# Shaping a minibinder interface against a Spiroplasma plectrovirus-related protein

Target, the Spiroplasma plectrovirus-related protein: MAPQAIFEPESEHFMDKFNIYKDDDNEENDNEEDEKSGFFKDINWNHNILELFEEIKKIKQDIWIQILTVYLDKNDNVSGIEFKITPEGSFYHDYIFVNFDEKGKITNDLKENIETYKEQDKDDDFYLDFKVVKKFYQTLMNLQNKQKNNN

Starting minibinder, 90 residues: MLRKELAKKFKEFVDEVKKAGGSADEFSDEKKAEINEKIDEFVEENDIERLEKFIEEEISYSEDDPPEVKEAKYVFKKRVKNLLNFFQKQ

Backbone model:
């Protein structure tokens, strides 16, 4: 494993650093500066997103889930997170992008995402272990369904 | 923003292909510059449909691709699609 912080079932889902991108009115404001880095504590997390992290922690051990990039809107609300998913002991990895509304609720079309993976699971030539990412998508879908009931 | 993120993800992708044992010649410095220039062009024009199509055609699978390279190409295309969808909804 690289020296990055990793998720493990008995430990915090924790990153030392991740990239932060903020939607800014001044397009060229950062003067092509490198990506901004930040720590988990630097983000004003919505409670729905914290619940997502708690649900991610419940996923059984055999994958490592890392926060790679956090996207902030103009009001410093988290509008997107790209996760890096690595099967334990593997150099292969996948990336899953989660979109959030202003209240931190998941807005992805998760049914479409899952159907794409089901199709690819039939094609032996191409894939990452779909079973690994499937659990992550199921976690997202379950939480999204709960969020529809919690206005 | 979108341009910067696409350039970063493309660079990461090229690094992954090299790590996976892909041909060093597939993404020469000249080829990388060409791809980045086209990405910049389509982003400047806000032509997301042509950008997505360009990436699909440019990052195609080869008969000679090792499985790891095929996977990197698939993952990169998915990352691009996800990023484009995210920025279009903003």
């Amino acid at each position: 494993m690289a020296p990055q912080a990793i998720f493990e079932p008995e430990s915090e889902h924790f990153m030392d650093k991740f990239n932060i991108y903020k939607d800014d009115d001044n397009e060229e404001n950062d003067n092509e500066e490198d990506e901004k880095s930040g720590f988990f504590k630097d983000i004003n997390w919505n409670h729905n997103i914290l619940e997502l992290f708690e649900e991610i922690k419940k996923i059984k051990q055999d994958i490592w889930i890392q926060i790679l990039t956090v996207y902030l809107d103009k009001n410093d609300n988290v509008s997107g997170i790209e996760f890096k998913i690595t099967p334990e002991g593997s150099f292969y990895h996948d990336y899953i992008f989660v979109n959030f509304d202003e209240k931190g609720k998941i807005t992805n079309d998760l049914k479409e995402n899952i159907e794409t993976y089901k199709e690819q699971d039939k094609d032996d030539d191409f894939y990452l272990d779909f079973k690994v990412v499937k659990k992550f998508y199921q976690t997202l879908m379950n939480l999204q369904n709960k969020q529809k009931n919690n206005n | 923003m979108l341009r910067k993120e696409l350039a970063k993800k493309f660079k990461e992708f090229v690094d992954e292909v090299k790590k996976a044992g892909g041909s060093a010649d597939e993404f020469s410095d000249e080829k990388k510059a060409e791809i980045n220039e086209k990405i910049d062009e389509f982003v400047e024009e806000n032509d997301i449909e042509r950008l997505e199509k360009f990436i699909e055609e440019e990052i195609s699978y080869s008969e000679d691709d090792p499985p790891e390279v095929k996977e990197a190409k698939y993952v990169f295309k998915k990352r691009v699609k996800n990023l484009l969808n995210f920025f279009q909804k903003q």

The site centred on target strands bearing the aromatic residues Y21, Y71, Y95 and F97 and the acidic E82 and D94. Nearby lay a patch of loops and helices that included Y92, Q120, F126 and L128. Binder helix 4 spanned both regions, while helix 1 met the strands around Y21 and Y71.

The structures and binding effects described here were all computed by a predictive model, not measured.

## Across the strands and the Y92 loop

Round 1 made the binder changes M1F and R79L. M1 had only grazed target D24 and E27, whereas R79 had formed a salt bridge with target E82 and rested against Y95. Predicted binding was greatly reduced. The variant could not be placed reliably on the target and was dropped. Losing the salt bridge was a plausible cause, although the two changes were not separated.

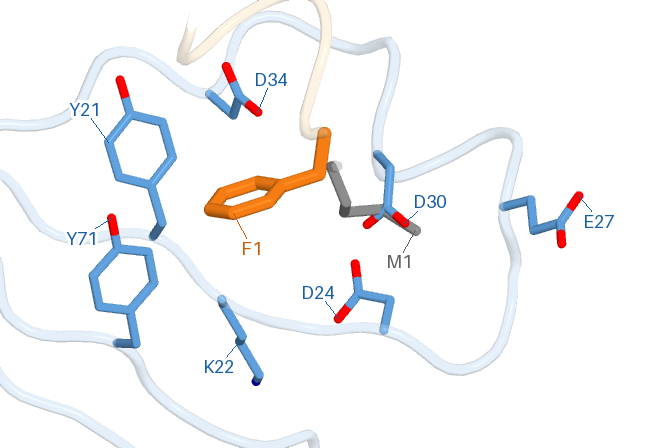
M1F near target D24 and E27, with the old side chain in gray, the new one in orange and target residues in blue. Throughout, dashed lines are the polar contacts of just the one model drawn; the text counts only contacts that most of the models share.

Round 2 introduced E71H in helix 4, where the glutamate had touched target Y92 and L128 and hydrogen-bonded to the L128 backbone. Predicted affinity increased, and this design became the running best. Histidine stayed against Y92 and bonded to the backbone of target H93 instead. Its ring probably suited this spot by offering both a flat surface and a polar edge.

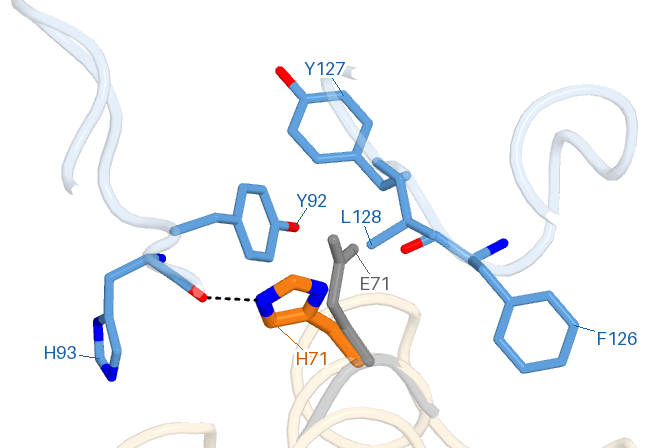
E71H among target Y92, H93 and L128.

Round 3 combined E5F with the reversal H71E. In helix 1, E5 had lain against target Y21 and Y71, hydrogen-bonding to both, while H71 had engaged target Y92 and H93. The modelled interaction became far weaker. No dependable binding arrangement emerged. Because the variant amounted to the starting design plus E5F, suspicion fell on the phenylalanine, perhaps too bulky beside those tyrosines.

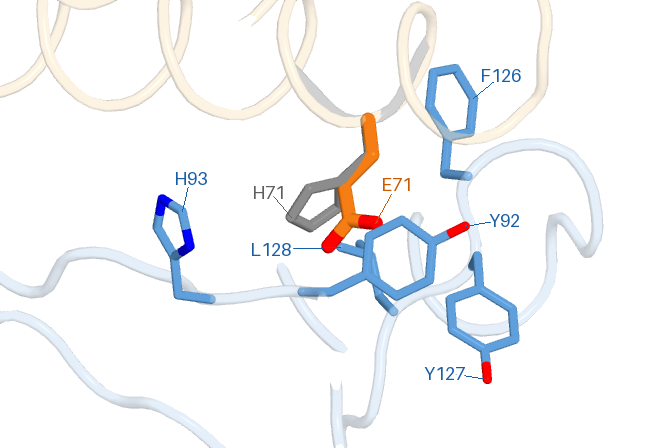
H71E near target Y92 and H93, with the variant laid onto the earlier design's pose.

## The helical patch and the acidic loop

Round 4 made E68W and Y74F in helix 4. E68 had contacted target Y92, and Y74 had contacted target Q120. Predicted binding was essentially unchanged, so neither was kept. W68 still met Y92, and F74 reached target T116, Y117, Q120 and L128. A broader footprint evidently did not guarantee a better fit.

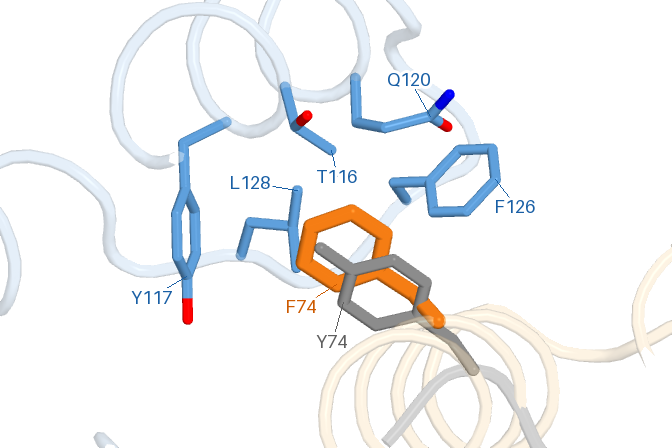
Y74F beside target T116, Y117, Q120 and L128.

Round 5 tested K4R in helix 1, where lysine had brushed target D34. Predicted affinity held level, and the running best stood. Arginine formed a salt bridge with target D30, but ion pairs on a presumably flexible, water-exposed loop often contribute little.

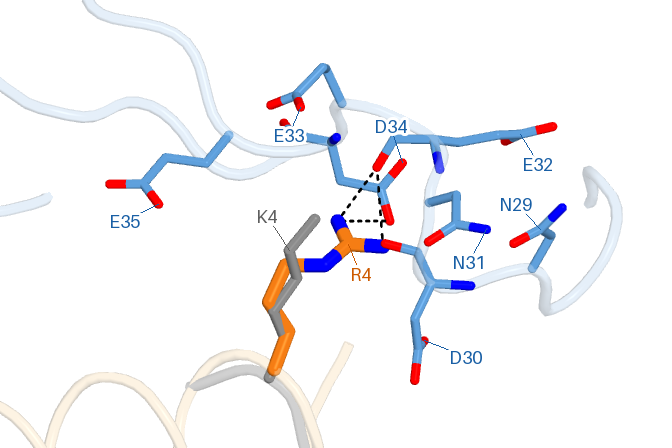
K4R beside the target stretch from N29 to E35.

Round 6 paired Y61D with Y74F. The binder's loop residue Y61 had leaned on target F126, and Y74 on Q120. The modelled interaction was about as strong as before, and the pair was set aside. D61 had no lasting partner, while F74 touched target T116, Y117, Q120 and F126. Either Y61 mattered little or F74 compensated for its loss.

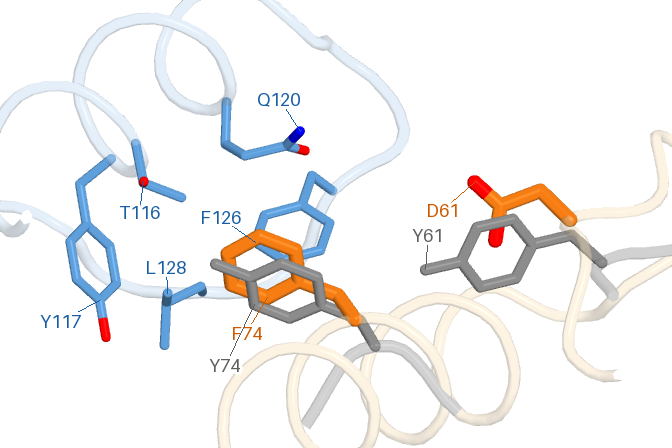
Y61D and Y74F around target Y117, Q120 and F126.

## Along helices 4 and 1

Round 7 introduced K78A and Q90Y. K78, in helix 4, had made a salt bridge with target D94, and the terminal Q90 had skimmed target D23 and S79. Together they were predicted to destabilize the complex and were discarded. A78 lacked a steady contact, Y90 hydrogen-bonded to the backbone of target F100, and binder L83 lost touch with target Y71. The missing salt bridge seemed the likelier cause, though Q90Y could not be excluded.

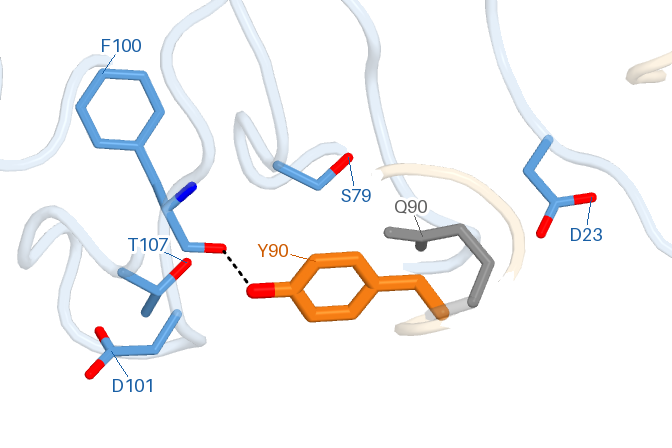
Q90Y near target D23, S79 and F100.

Round 8 exchanged basic residues in helix 1 through R3K and K4R. R3 had had no consistent target partner, and K4 only a marginal one in D34. Predicted binding stayed about the same, leaving the running best in place. K3 remained unengaged and R4 merely grazed target N29 and D30, consistent with mild substitutions at the rim.

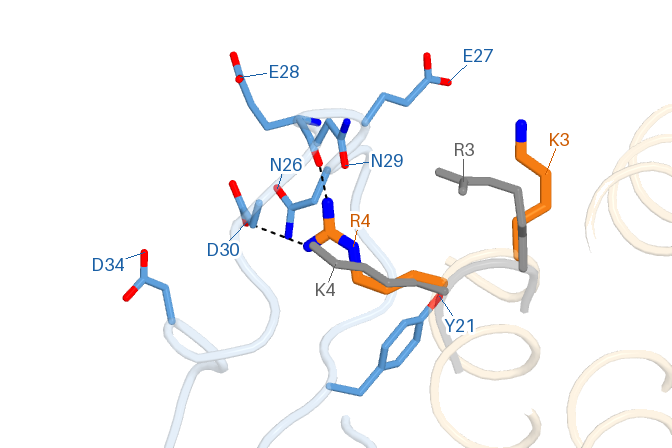
R3K and K4R near target N29, D30 and D34.

Round 9 combined E5P and F86Y. E5 had hydrogen-bonded to target Y21 and Y71, while F86, late in helix 4, had covered target Y71, S79, G80 and F97. The pair was predicted to stabilize the complex and joined E71H in the running best. P5 nestled against both tyrosines without hydrogen bonds. Y86 retained most of the old ring's contacts and added a hydrogen bond to S79. That bond, the compact proline ring near the start of its helix, or both could have been responsible.

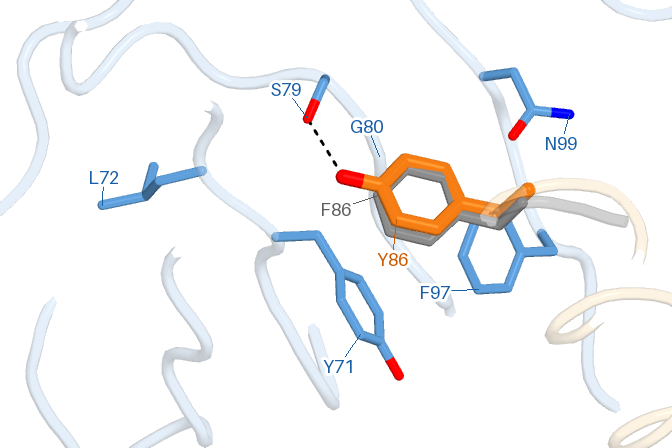
F86Y among target Y71, S79 and F97.

Round 10 made L83V, shortening a helix 4 side chain that had rested on target Y71. There was no appreciable shift in predicted affinity, and leucine was retained. Valine scarcely reached target Y71 and F97, suggesting that close packing here was dispensable.

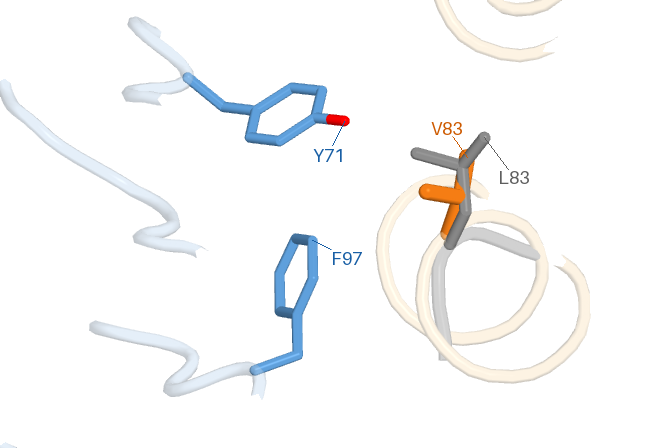
L83V beside target Y71 and F97.

Round 11 tested R3G, at a helix 1 position without a persistent target contact. Predicted affinity decreased, so arginine stayed. Glycine made no steady contact either, but binder P5 lost its packing against target Y71, even as K4 and K9 gained salt bridges to target D30 and E35. Since lysine had been tolerated here, glycine may have acted by loosening the helix.

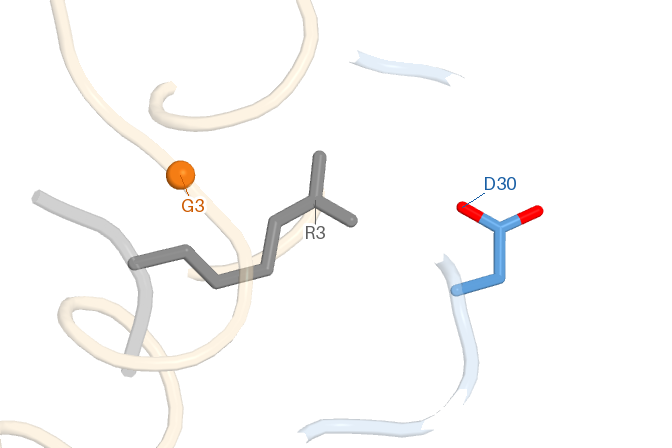
R3G shown with target D30.

Round 12 introduced K8F in helix 1, where lysine had lightly touched target N19 and Y21. The modelled interaction grew neither clearly stronger nor weaker, and the change was not adopted. F8 settled against N19, a small polar partner that probably offered little to an aromatic ring.

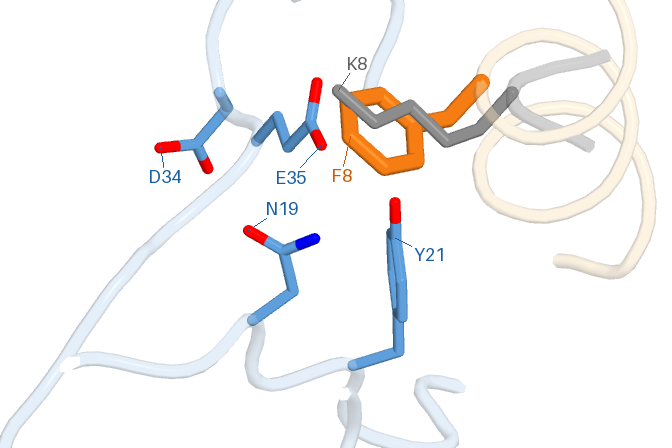
K8F beside target N19 and Y21.

## Polar contacts around Q120 and E82

Round 13 brought K4R and Y74F together. In the running best, K4 lay against target Y21 and E32, while Y74 hydrogen-bonded to target Q120 and touched F126 and L128. Predicted binding was effectively unchanged, and neither change was carried forward. R4 added a salt bridge to target D34, whereas F74 gave up the Q120 bond and the L128 contact. These effects may have been small or may have cancelled.

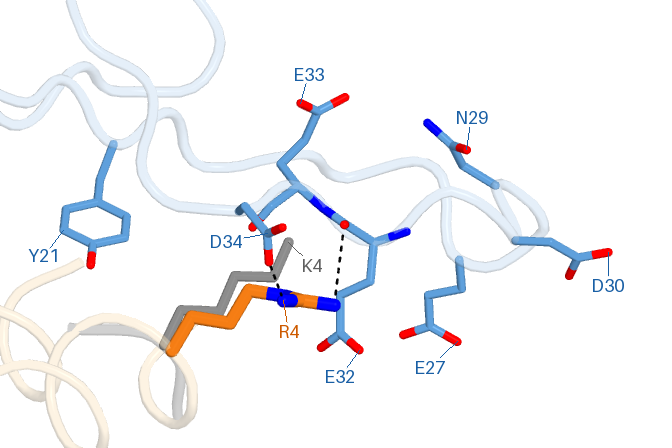
K4R near target Y21, E32 and D34.

Round 14 made R79H in helix 4, replacing the arginine that paired with target E82 and lay along Y95. The modelled interaction got weaker, and the change was rejected. Histidine still touched Y95, but a hydrogen bond replaced the salt bridge to E82, and binder K9 and E68 lost contacts with target Y71 and Y92, respectively. Histidine is shorter and mostly uncharged, so this result, like round 1, suggested a need for reach and positive charge.

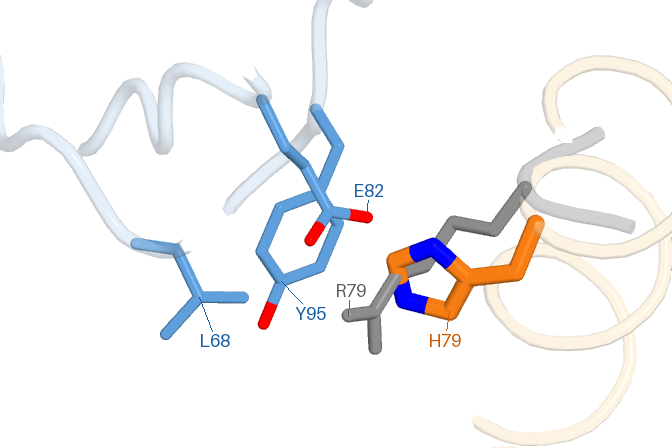
R79H among target L68, E82 and Y95.

Round 15 paired R3K with Y74F. R3 had stood clear of the target, and Y74 had engaged target Q120, F126 and L128. Predicted affinity remained much the same, as did the running best's place. K3 found no partner, and F74 kept its packing without the Q120 hydrogen bond, implying that the hydroxyl contributed little.

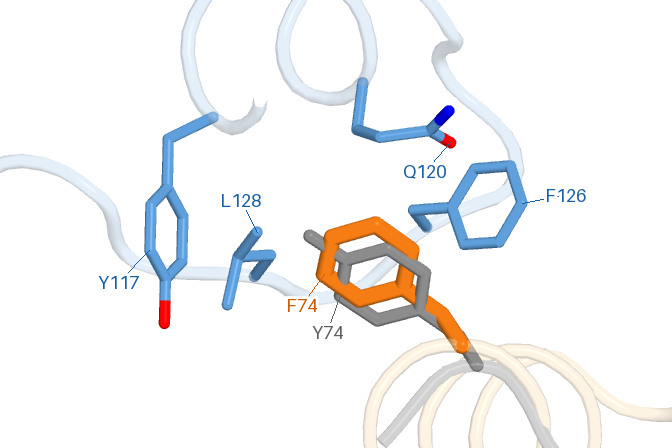
Y74F beside target Q120, F126 and L128.

## The whole interface

The best design overall came from round 9 and carried E5P, E71H and F86Y. Its interface was modelled with confidence, and its predicted binding was improved over the start.

Final sequence: MLRKPLAKKFKEFVDEVKKAGGSADEFSDEKKAEINEKIDEFVEENDIERLEKFIEEEISYSEDDPPEVKHAKYVFKKRVKNLLNYFQKQ

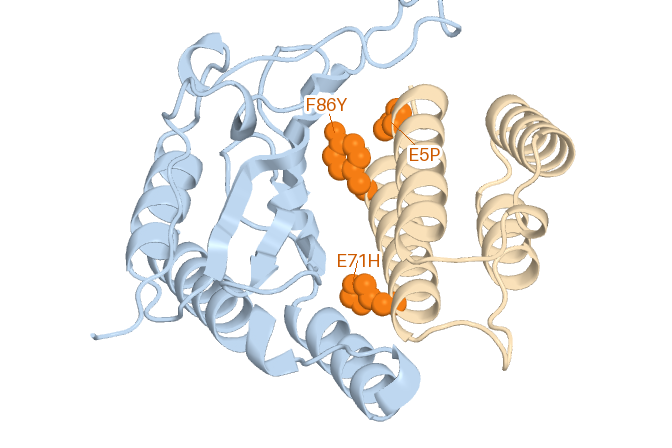
The final complex, with the target in pale blue, the binder in pale orange and the side chains changed by E5P, E71H and F86Y as orange spheres.

The predictions favored a binder whose helix 4 matched the target's aromatic surface and acidic strand residues. Binder position 79 did best with a long, positive arginine facing target E82, and K78 facing target D94 probably played a similar role. Position 71 favored histidine, able to lie against target Y92 while bonding to nearby backbone. A compact proline at 5, against target Y21 and Y71, and a tyrosine at 86, bonding to target S79, were favored as a pair.

Either tyrosine or phenylalanine served at binder position 74, and extra contacts from positions 4 and 8 brought no computed gain. The predictions argued against removing the positive charge at 79 or placing glycine at 3 and, less certainly, against alanine at 78 or a bulky aromatic ring at 5.